Scientist: The target is the PTS sugar transporter subunit IIA from Clostridium: MYKILMVSHSALCTGVLEGAKMILGDVRGVECISLTEEGVEKFSDELNKKLLEIKDDKDGILVLADLFGGSPFNRALMESINDPRIKIITGVNLPMLIEAVMNIDSNLEEVYDNILNAGIEGIKTNKITKCDIEDE

The starting minibinder is: MSRREREIARLKRRFKALFRRIIQKQIMKLSREGGLTEEERRALEDLKRQALEVLRQLGDLGADRFVDFFTPFVNA

In silico complex, binder last:
């Protein structure tokens, strides 16, 4: 089973996890690491410590980040340079996390695009296009 | 792939299909102030019962990590 780490500015990842618990009842196999006012170096130390604690490297490590180019993402990207277990997806949301949990026993390389797509497909709008208006 | 491994794979797919349906019912439960109707509640409990039976069969085949991971989700 691959591991799931959510990384974010502030409590965003904790909020996503709590939302998932409302839907799933209980959520296991997901850990959060928040960048707080304690700074980027403390965040990086916590991230590195967590990665070192993961002993089973066969199944992979899925890092779900809040913001592409943010410090949580950049520090996870730096770790991934020398840790081939790591796959990173940004823009984490509830549909993305739920899909990640559903596929926990799969080969991460084979499913992380599906996890990304679940996040994308979870983004909808009520906006009416110009074409739809003309067809009415 | 052995017969046992093929059976484990089939049971995992069945479990995941049931679990997606359980998630859909949980979302429906949360979308209403009064929760599920009696009929919907019975359907959810039946899905959970079926999912737990699939987990029991997976346990009999030695898929212990999968069973240990998913059992708490079904019981929640």
């Amino acid at each position: 089973m691959y591991k799931i780490l959510m990384v974010s500015h502030s409590a965003l990842c904790t909020g996503v996890l709590e939302g998932a618990k409302m839907i799933l009842g209980d959520v296991r196999g997901v850990e959060c690491i928040s960048l707080t006012e304690e700074g980027v170096e403390k965040f990086s130390d916590e991230l590195n410590k967590k990665l070192l604690e993961i002993k089973d490297d066969k199944d992979g490590i899925l890092v779900l980040a809040d913001l592409f180019g943010g410090s949580p993402f950049n520090r996870a990207l730096m770790e991934s340079i020398n840790d081939p277990r790591i796959k990173i997806i940004t823009g984490v949301n509830l549909p993305m996390l739920i899909e990640a949990v559903m596929n926990i026993d799969s080969n991460l390389e084979e499913v992380y695009d599906n996890i990304l797509n679940a996040g994308i497909e979870g983004i909808k709008t009520n906006k009416i296009t110009k074409c739809d208006i003309e067809d009415e | 792939m052995s017969r046992r491994e093929r059976e484990i794979a089939r049971l995992k797919r069945r479990f995941k299909a049931l679990f997606r349906r359980i998630i859909q019912k949980q979302i429906m439960k949360l979308s209403r102030e009064g929760g599920l109707t009696e009929e919907e509640r019975r359907a959810l409990e039946d899905l959970k019962r079926q999912a737990l039976e699939v987990l029991r069969q997976l346990g009999d085949l030695g898929a212990d990590r999968f069973v240990d991971f998913f059992t708490p989700f079904v019981n929640a």

Colleague: All structures and binding outcomes here are computer predictions, and none is a measurement.

Scientist: The first round changes the binder's third helix with F70E. What happens?

Colleague: It is predicted to diminish binding sharply. The binder's Phe70 rests against the target's Ile104, whereas the glutamate variant has no reliable placement on the target. A short, charged side chain is probably a poor substitute for a ring beside that hydrocarbon surface. The starting design remains the reference.

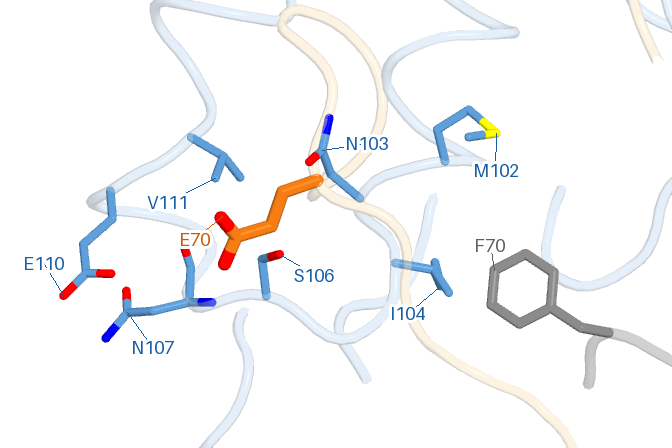
F70E, overlaid on the earlier design's pose, with the old side chain gray, the new one orange and target residues, including Met102, Asn103 and Ile104, blue. Each close-up shows one of several predicted models, with close polar atoms joined by dashes; the text goes by what most predictions agree on, which may be fewer bonds.

Scientist: What about R65Y, on the same helix?

Colleague: The predicted effect is strongly negative. The binder's Arg65 only grazes the target's Met1 and Asp59, yet with tyrosine the complex becomes uncertain. Such light contacts don't explain so large a loss, and the change is dropped.

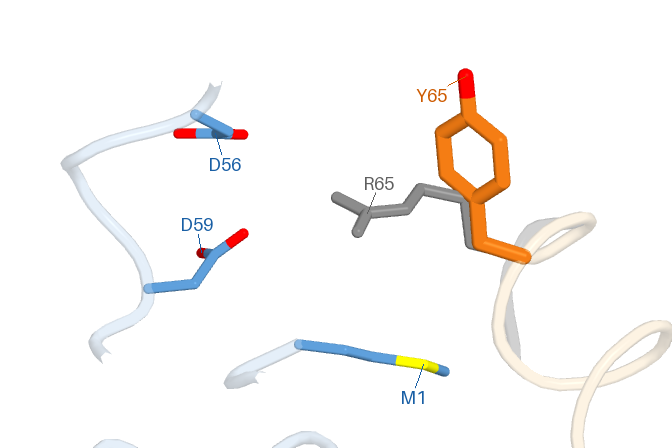
R65Y near the target's Met1, Asp56 and Asp59.

Scientist: And I23V, in the binder's first helix?

Colleague: That is predicted to be neutral. The binder's Ile23 lies against the target's Leu24, and valine keeps the contact. Both are branched and hydrophobic, so the extra carbon seems dispensable. The reference keeps isoleucine.

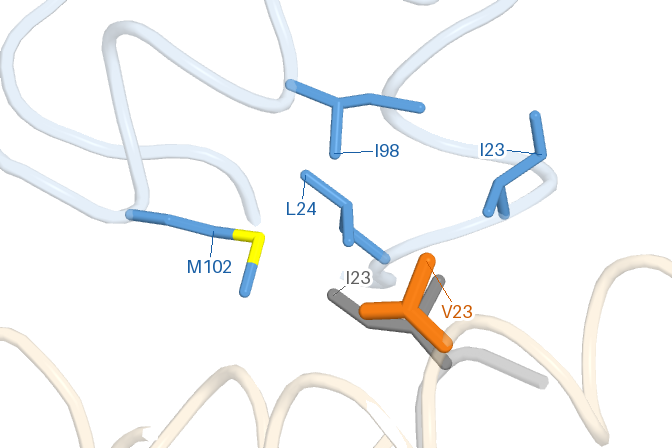
I23V beside the target's Ile23, Leu24, Ile98 and Met102.

Scientist: How do K16R and P72L fare together?

Colleague: They come out behind in the prediction, and neither is kept. The binder's Lys16 leans on the target's Met102 and forms a salt bridge with Asp105, while Pro72, in the third helix, meets the target's Arg28. The variant's position is uncertain. Arginine preserves the charge but alters its shape, and leucine frees the backbone that proline constrains, so either could be responsible.

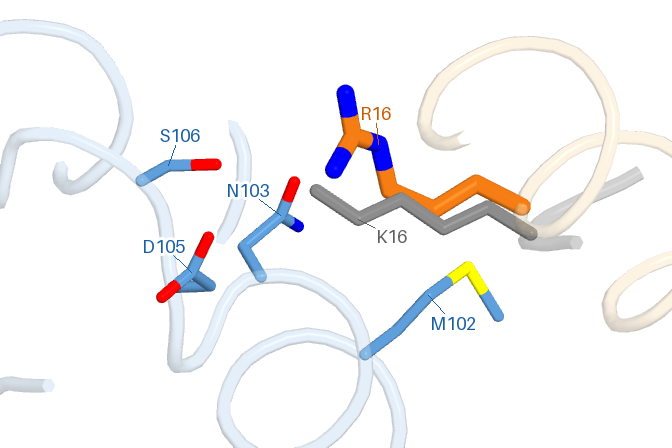
K16R near the target's Met102, Asn103 and Asp105.

Scientist: Next come R65I and F73R, both in the third helix.

Colleague: The pair is computed to be highly unfavorable and is discarded. The binder's Arg65 has only its faint contacts, but Phe73 spreads across the target's Leu24, Asp26, Val27, Arg28 and Val101. No dependable arrangement emerges for the variant. Arginine at 73 would put a positive charge among hydrophobic groups and near the target's own arginine, though the change at 65 may also contribute.

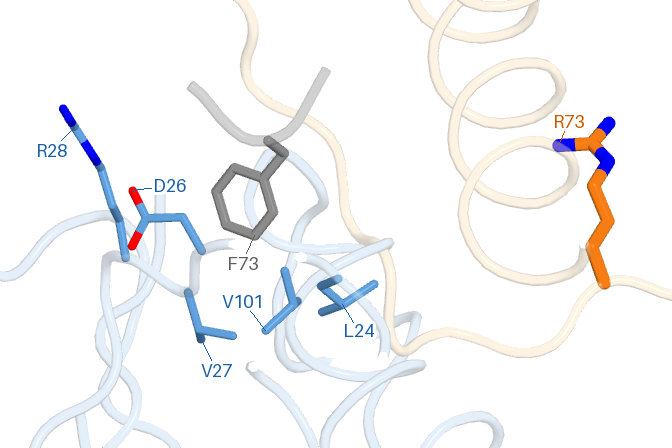
F73R, overlaid on the earlier design's pose, with the target's Leu24, Asp26, Val27, Arg28 and Val101.

Scientist: What does K12L do?

Colleague: It is predicted to be deleterious. The binder's Lys12, in the first helix, makes a salt bridge to Asp105 on a target loop. Leucine cannot pair with a carboxylate, and the variant docks without certainty. That suggests the charge matters, so lysine stays.

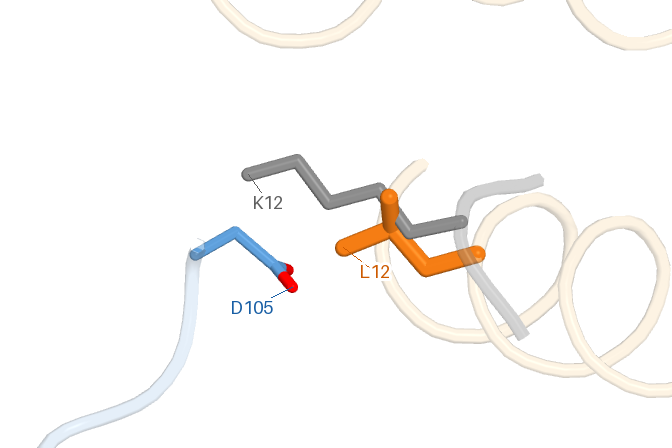
K12L and the target's Asp105.

Scientist: Suppose K16E is combined with A76S, at the binder's tip.

Colleague: The predicted effect is negative, with no trustworthy binding geometry. Glutamate would turn the attraction between the binder's Lys16 and the target's Asp105 into repulsion. Serine adds a hydroxyl where the binder's Ala76 touches the target's Gly25. The charge reversal is a plausible cause, but the two aren't separated, and both are dropped.

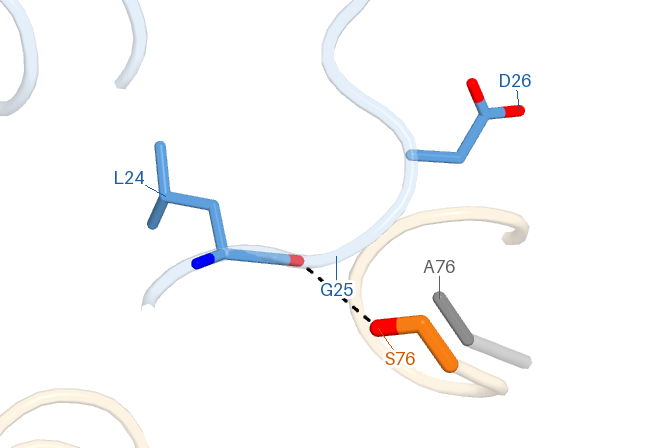
A76S by the target's Leu24, Gly25 and Asp26.

Scientist: And R20E, in the first helix?

Colleague: It is predicted to diminish binding. The binder's Arg20 bridges to the target's Glu99 and lies along Met102, both on a helix. With glutamate the model cannot settle the complex, presumably because like charges now face each other and the shorter chain covers less of the methionine. Arginine stays.

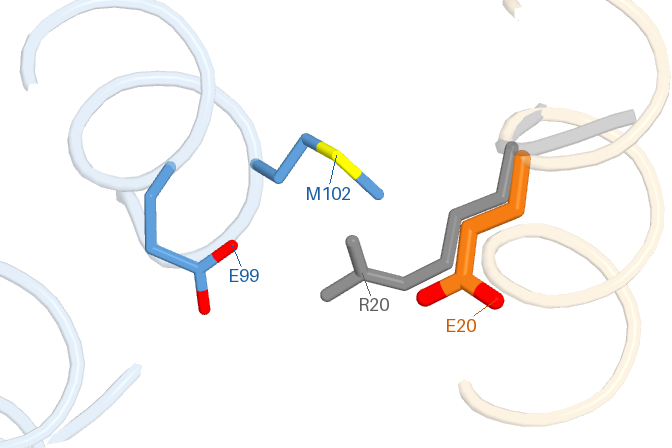
R20E facing the target's Glu99 and Met102.

Scientist: What if K12L comes with I27Q?

Colleague: That falls far behind in the prediction and is not adopted. Besides giving up the salt bridge to the target's Asp105, it puts a polar amide where the binder's Ile27 meets the target's Ile23, and the docking is again doubtful. K12L alone costs less, which suggests glutamine adds a penalty of its own in this variant.

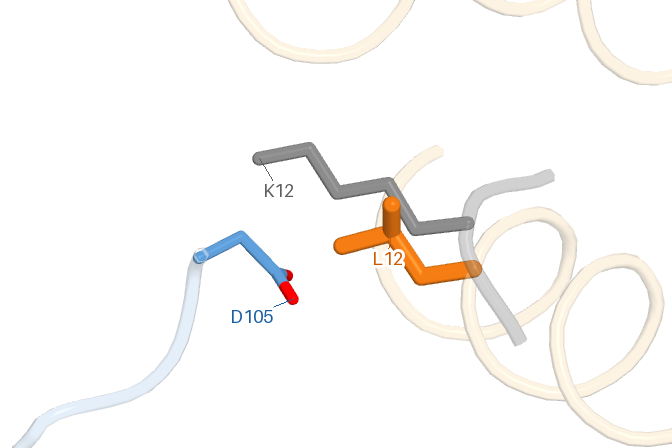
K12L, from the paired change, with the target's Asp105.

Scientist: How about R65E with F73V?

Colleague: Together they are predicted to boost binding. The binder's Glu65 settles against the target's Met1, which arginine only brushed. Val73 keeps just Val27 from the broad target patch that phenylalanine covered. The binder's Phe66 also gains the target's Met1 and Pro72 gains Asp26, while Phe69 loses Arg28. Perhaps a smaller hydrophobic residue lets the helix sit differently, or glutamate suits the target's amino end. Neither can be credited alone, and the pair becomes the reference.

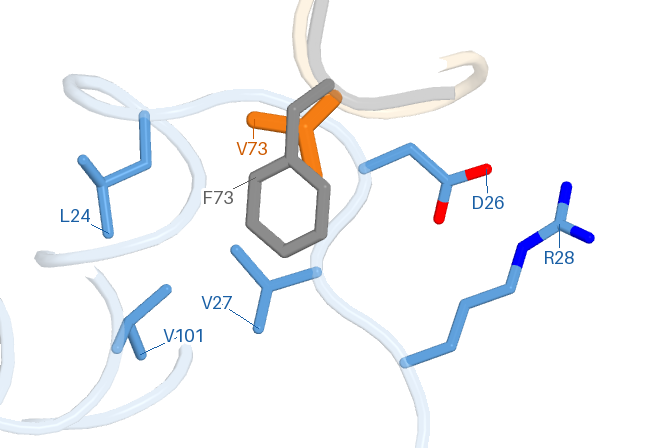
F73V with the target's Leu24, Asp26, Val27, Arg28 and Val101.

Scientist: On that new reference, what does F70R give?

Colleague: It is predicted to be severely deleterious. The binder's Phe70 still lies against the target's Ile104, and arginine leaves the complex poorly defined. Since either charge fares badly here, the loss of the hydrophobic ring looks like the common cause. Phenylalanine stays.

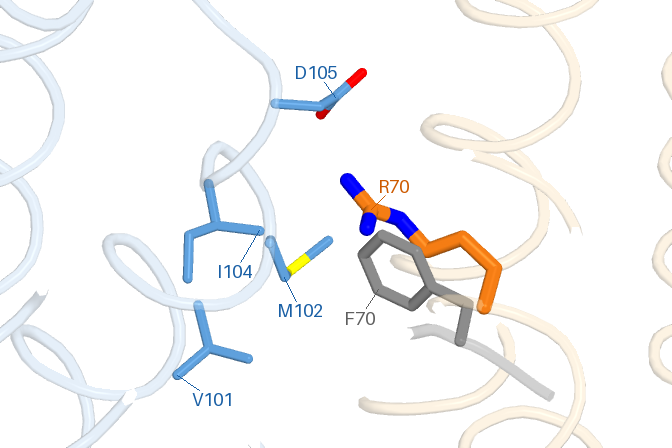
F70R near the target's Val101, Met102, Ile104 and Asp105.

Scientist: What about A76G?

Colleague: The predicted effect is positive, and it is carried forward. In the reference, the binder's Ala76 sits against the target's Gly25 and Asp26. Glycine merely skims them, and the binder's Ile27 loses the target's Ile23. The contacts therefore don't account for the gain, though a more flexible tip might ease the fit against this loop.

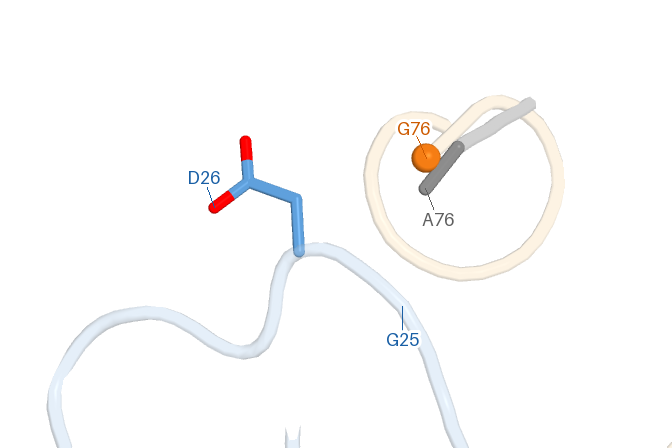
A76G beside the target's Gly25 and Asp26.

Scientist: Then V73L?

Colleague: It comes out ahead in the prediction and becomes the reference. The binder's Leu73 keeps the target's Val27 and reaches Asp26 too, while the binder's Ile27 regains the target's Ile23. Leucine extends farther than valine and generally suits a helix better, so it may fill this space more comfortably while staying nonpolar.

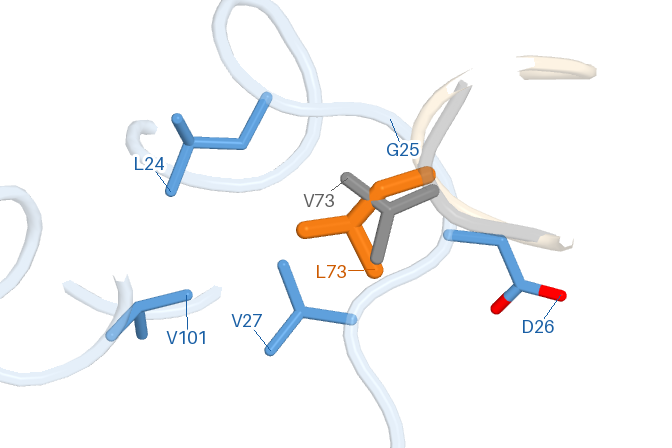
V73L among the target's Leu24, Gly25, Asp26, Val27 and Val101.

Scientist: Now take K16A with F66T.

Colleague: They are computed to be strongly unfavorable. Alanine at binder position 16 loses the salt bridge to the target's Asp105 and makes no lasting contact. The binder's Phe66 covered the target's Met1 and Asp105, whereas threonine touches and hydrogen-bonds to Asp105 alone. Elsewhere, the binder's Lys12 gains packing with Asp105 and Leu73 with Gly25, but Leu30 loses the target's Met22, and Pro72 loses Asp26 and Arg28. The new hydrogen bond apparently cannot offset these losses, and neither change is kept.

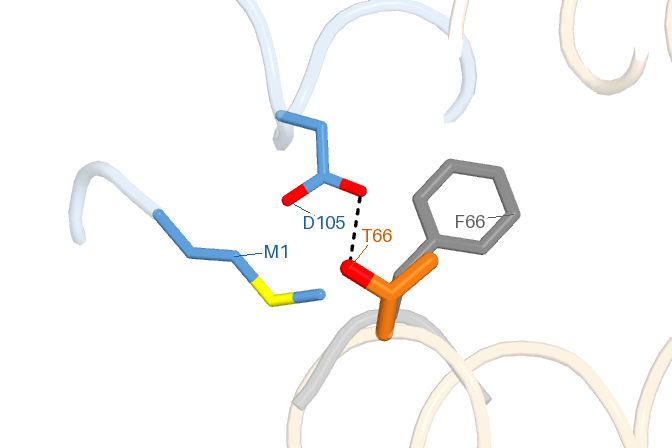
F66T with the target's Met1 and Asp105.

Scientist: And F70V?

Colleague: The prediction puts it far behind, so the reference stands. Valine at binder position 70 loses the target's Ile104 and finds no stable partner. The binder's Phe66 also lets go of the target's Met1, and Leu73 of Asp26. Being hydrophobic seems insufficient here: the side chain probably needs the ring's reach as well.

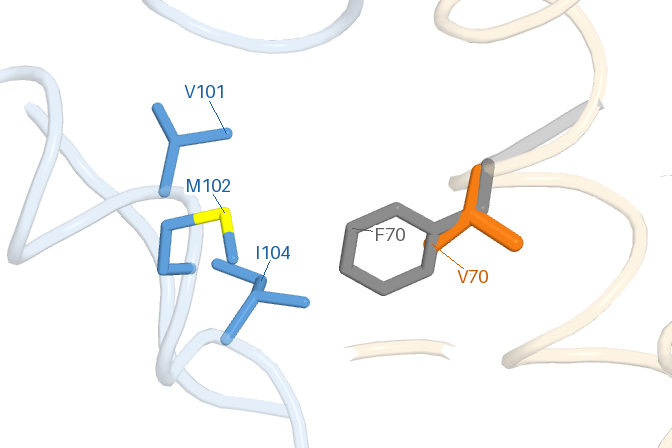
F70V near the target's Val101, Met102 and Ile104.

Scientist: What happens with Q26R, in the first helix, plus G76A?

Colleague: The combination is predicted to be beneficial and is the new reference. The binder's Gln26 hardly reached the target's Met22 and Ile23, but arginine hydrogen-bonds to the backbone of the target's Ile23 and Leu24. These lie at the end of a helix, where exposed carbonyls suit a positive donor. The restored Ala76 only brushes the target's Leu24 and Gly25, much as glycine brushed that stretch.

The binder's Asp68 also gains a backbone hydrogen bond with the target's Arg28, and Leu73 gains Gly25. Meanwhile the binder's Leu30 loses the target's Ile23, Phe66 loses Met1 and Pro72 loses Asp26. Arginine's bonds offer an appealing explanation, but Q26R is never tested alone.

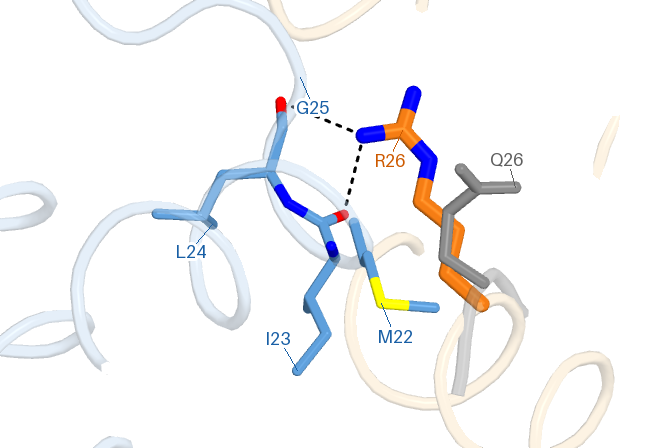
Q26R beside the target's Met22, Ile23, Leu24 and Gly25.

Scientist: How does E65I do with F70W?

Colleague: The pair is predicted to diminish binding and is set aside. The binder's Ile65 touches the target's Met1, as glutamate did. Trp70, however, lies against the target's Val101 and Met102 instead of Ile104. The larger ring may not fit phenylalanine's place, although losing the charge at 65 could also matter.

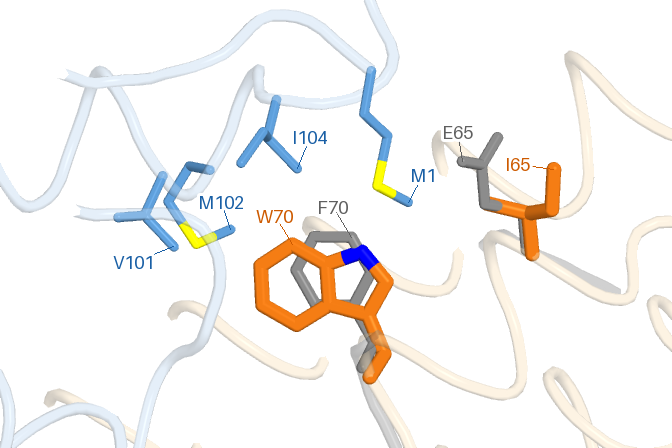
F70W and E65I with the target's Met1, Val101, Met102 and Ile104.

Scientist: What about F66H and L73N?

Colleague: The predicted effect is heavily negative, so both are dropped. The binder's His66 hydrogen-bonds to the target's Asp105, replacing phenylalanine's packing there. Asn73 bonds to the backbone of the target's Leu24 and Asp26, giving up leucine's fit against Leu24, Gly25 and Val27. The binder's Lys16 also loses the target's Met102, and Arg26 loses its bond to Leu24. Polar groups must shed water to make such bonds, so they may repay less than the nonpolar contacts they replace. The share of each change is unknown.

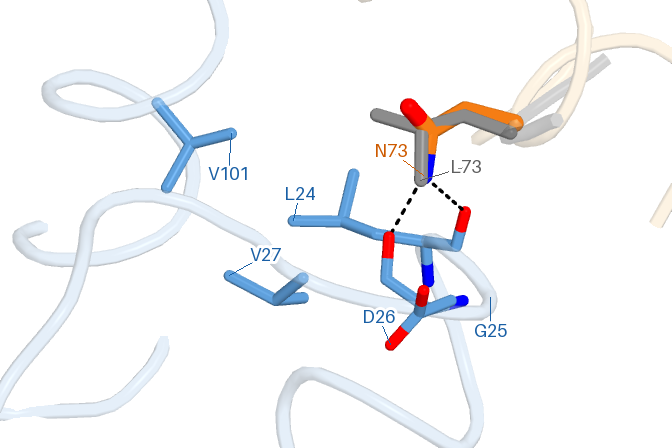
L73N with the target's Leu24, Gly25, Asp26, Val27 and Val101.

Scientist: And R21Q, in the first helix?

Colleague: It is predicted to be neutral. Neither arginine nor glutamine at binder position 21 keeps any contact with the target, which probably explains why removing the charge matters so little. The reference is unchanged.

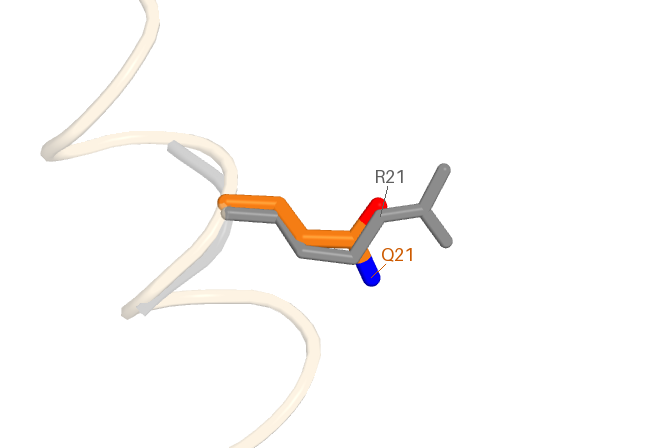
R21Q, with no target residue close enough to be drawn.

Scientist: Which design is best overall?

Colleague: It is the reference reached with Q26R and G76A. Relative to the start it carries Q26R, R65E and F73L, with position 76 back at alanine. It comes out far ahead of the start in the prediction, and its interface is modelled with confidence.

Its sequence is: MSRREREIARLKRRFKALFRRIIQKRIMKLSREGGLTEEERRALEDLKRQALEVLRQLGDLGADEFVDFFTPLVNA

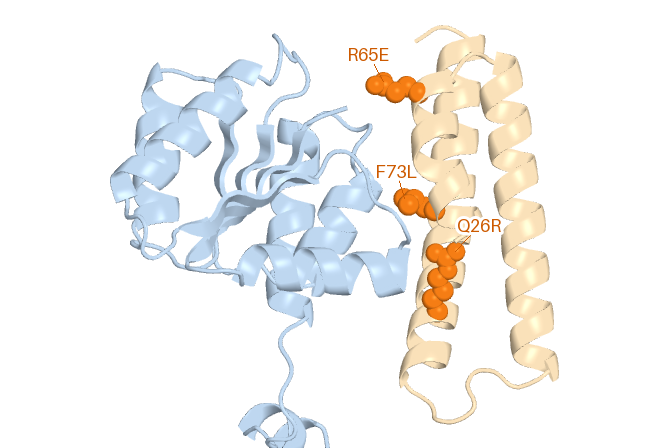
The whole final complex, with the target pale blue, the binder pale orange and side chains that differ from the start as orange spheres.

Scientist: So what does this target want from a binder?

Colleague: On the binder's first helix, the predictions favor long, positive side chains: Lys12 and Lys16 facing the target's Asp105, and Arg20 facing Glu99, although 16 is only tested in pairs. The best design also has Arg26 bonding to the backbone of the target's Ile23 and Leu24. The binder's hydrophobic Phe19, Ile23, Ile27 and Leu30 cover the target's Met22, Ile23, Leu24 and Met102, with valine tolerated at binder position 23.

On the third helix, they most clearly favor Phe70 against the target's Ile104, and leucine over valine at 73, against the target's Leu24, Gly25 and Val27. The binder's Phe69 covers the target's Met1, Val101 and Ile104, while Phe66 meets Asp105 and Glu65 meets Met1, though none of these has its contribution isolated.

The predictions argue against removing or reversing the charges that face the target's acids, against tyrosine at binder position 65, and against a charged or small residue at 70. On the evidence of paired changes, they also discourage trading nonpolar contacts at 27, 66 and 73 for polar side chains, even where a new hydrogen bond forms.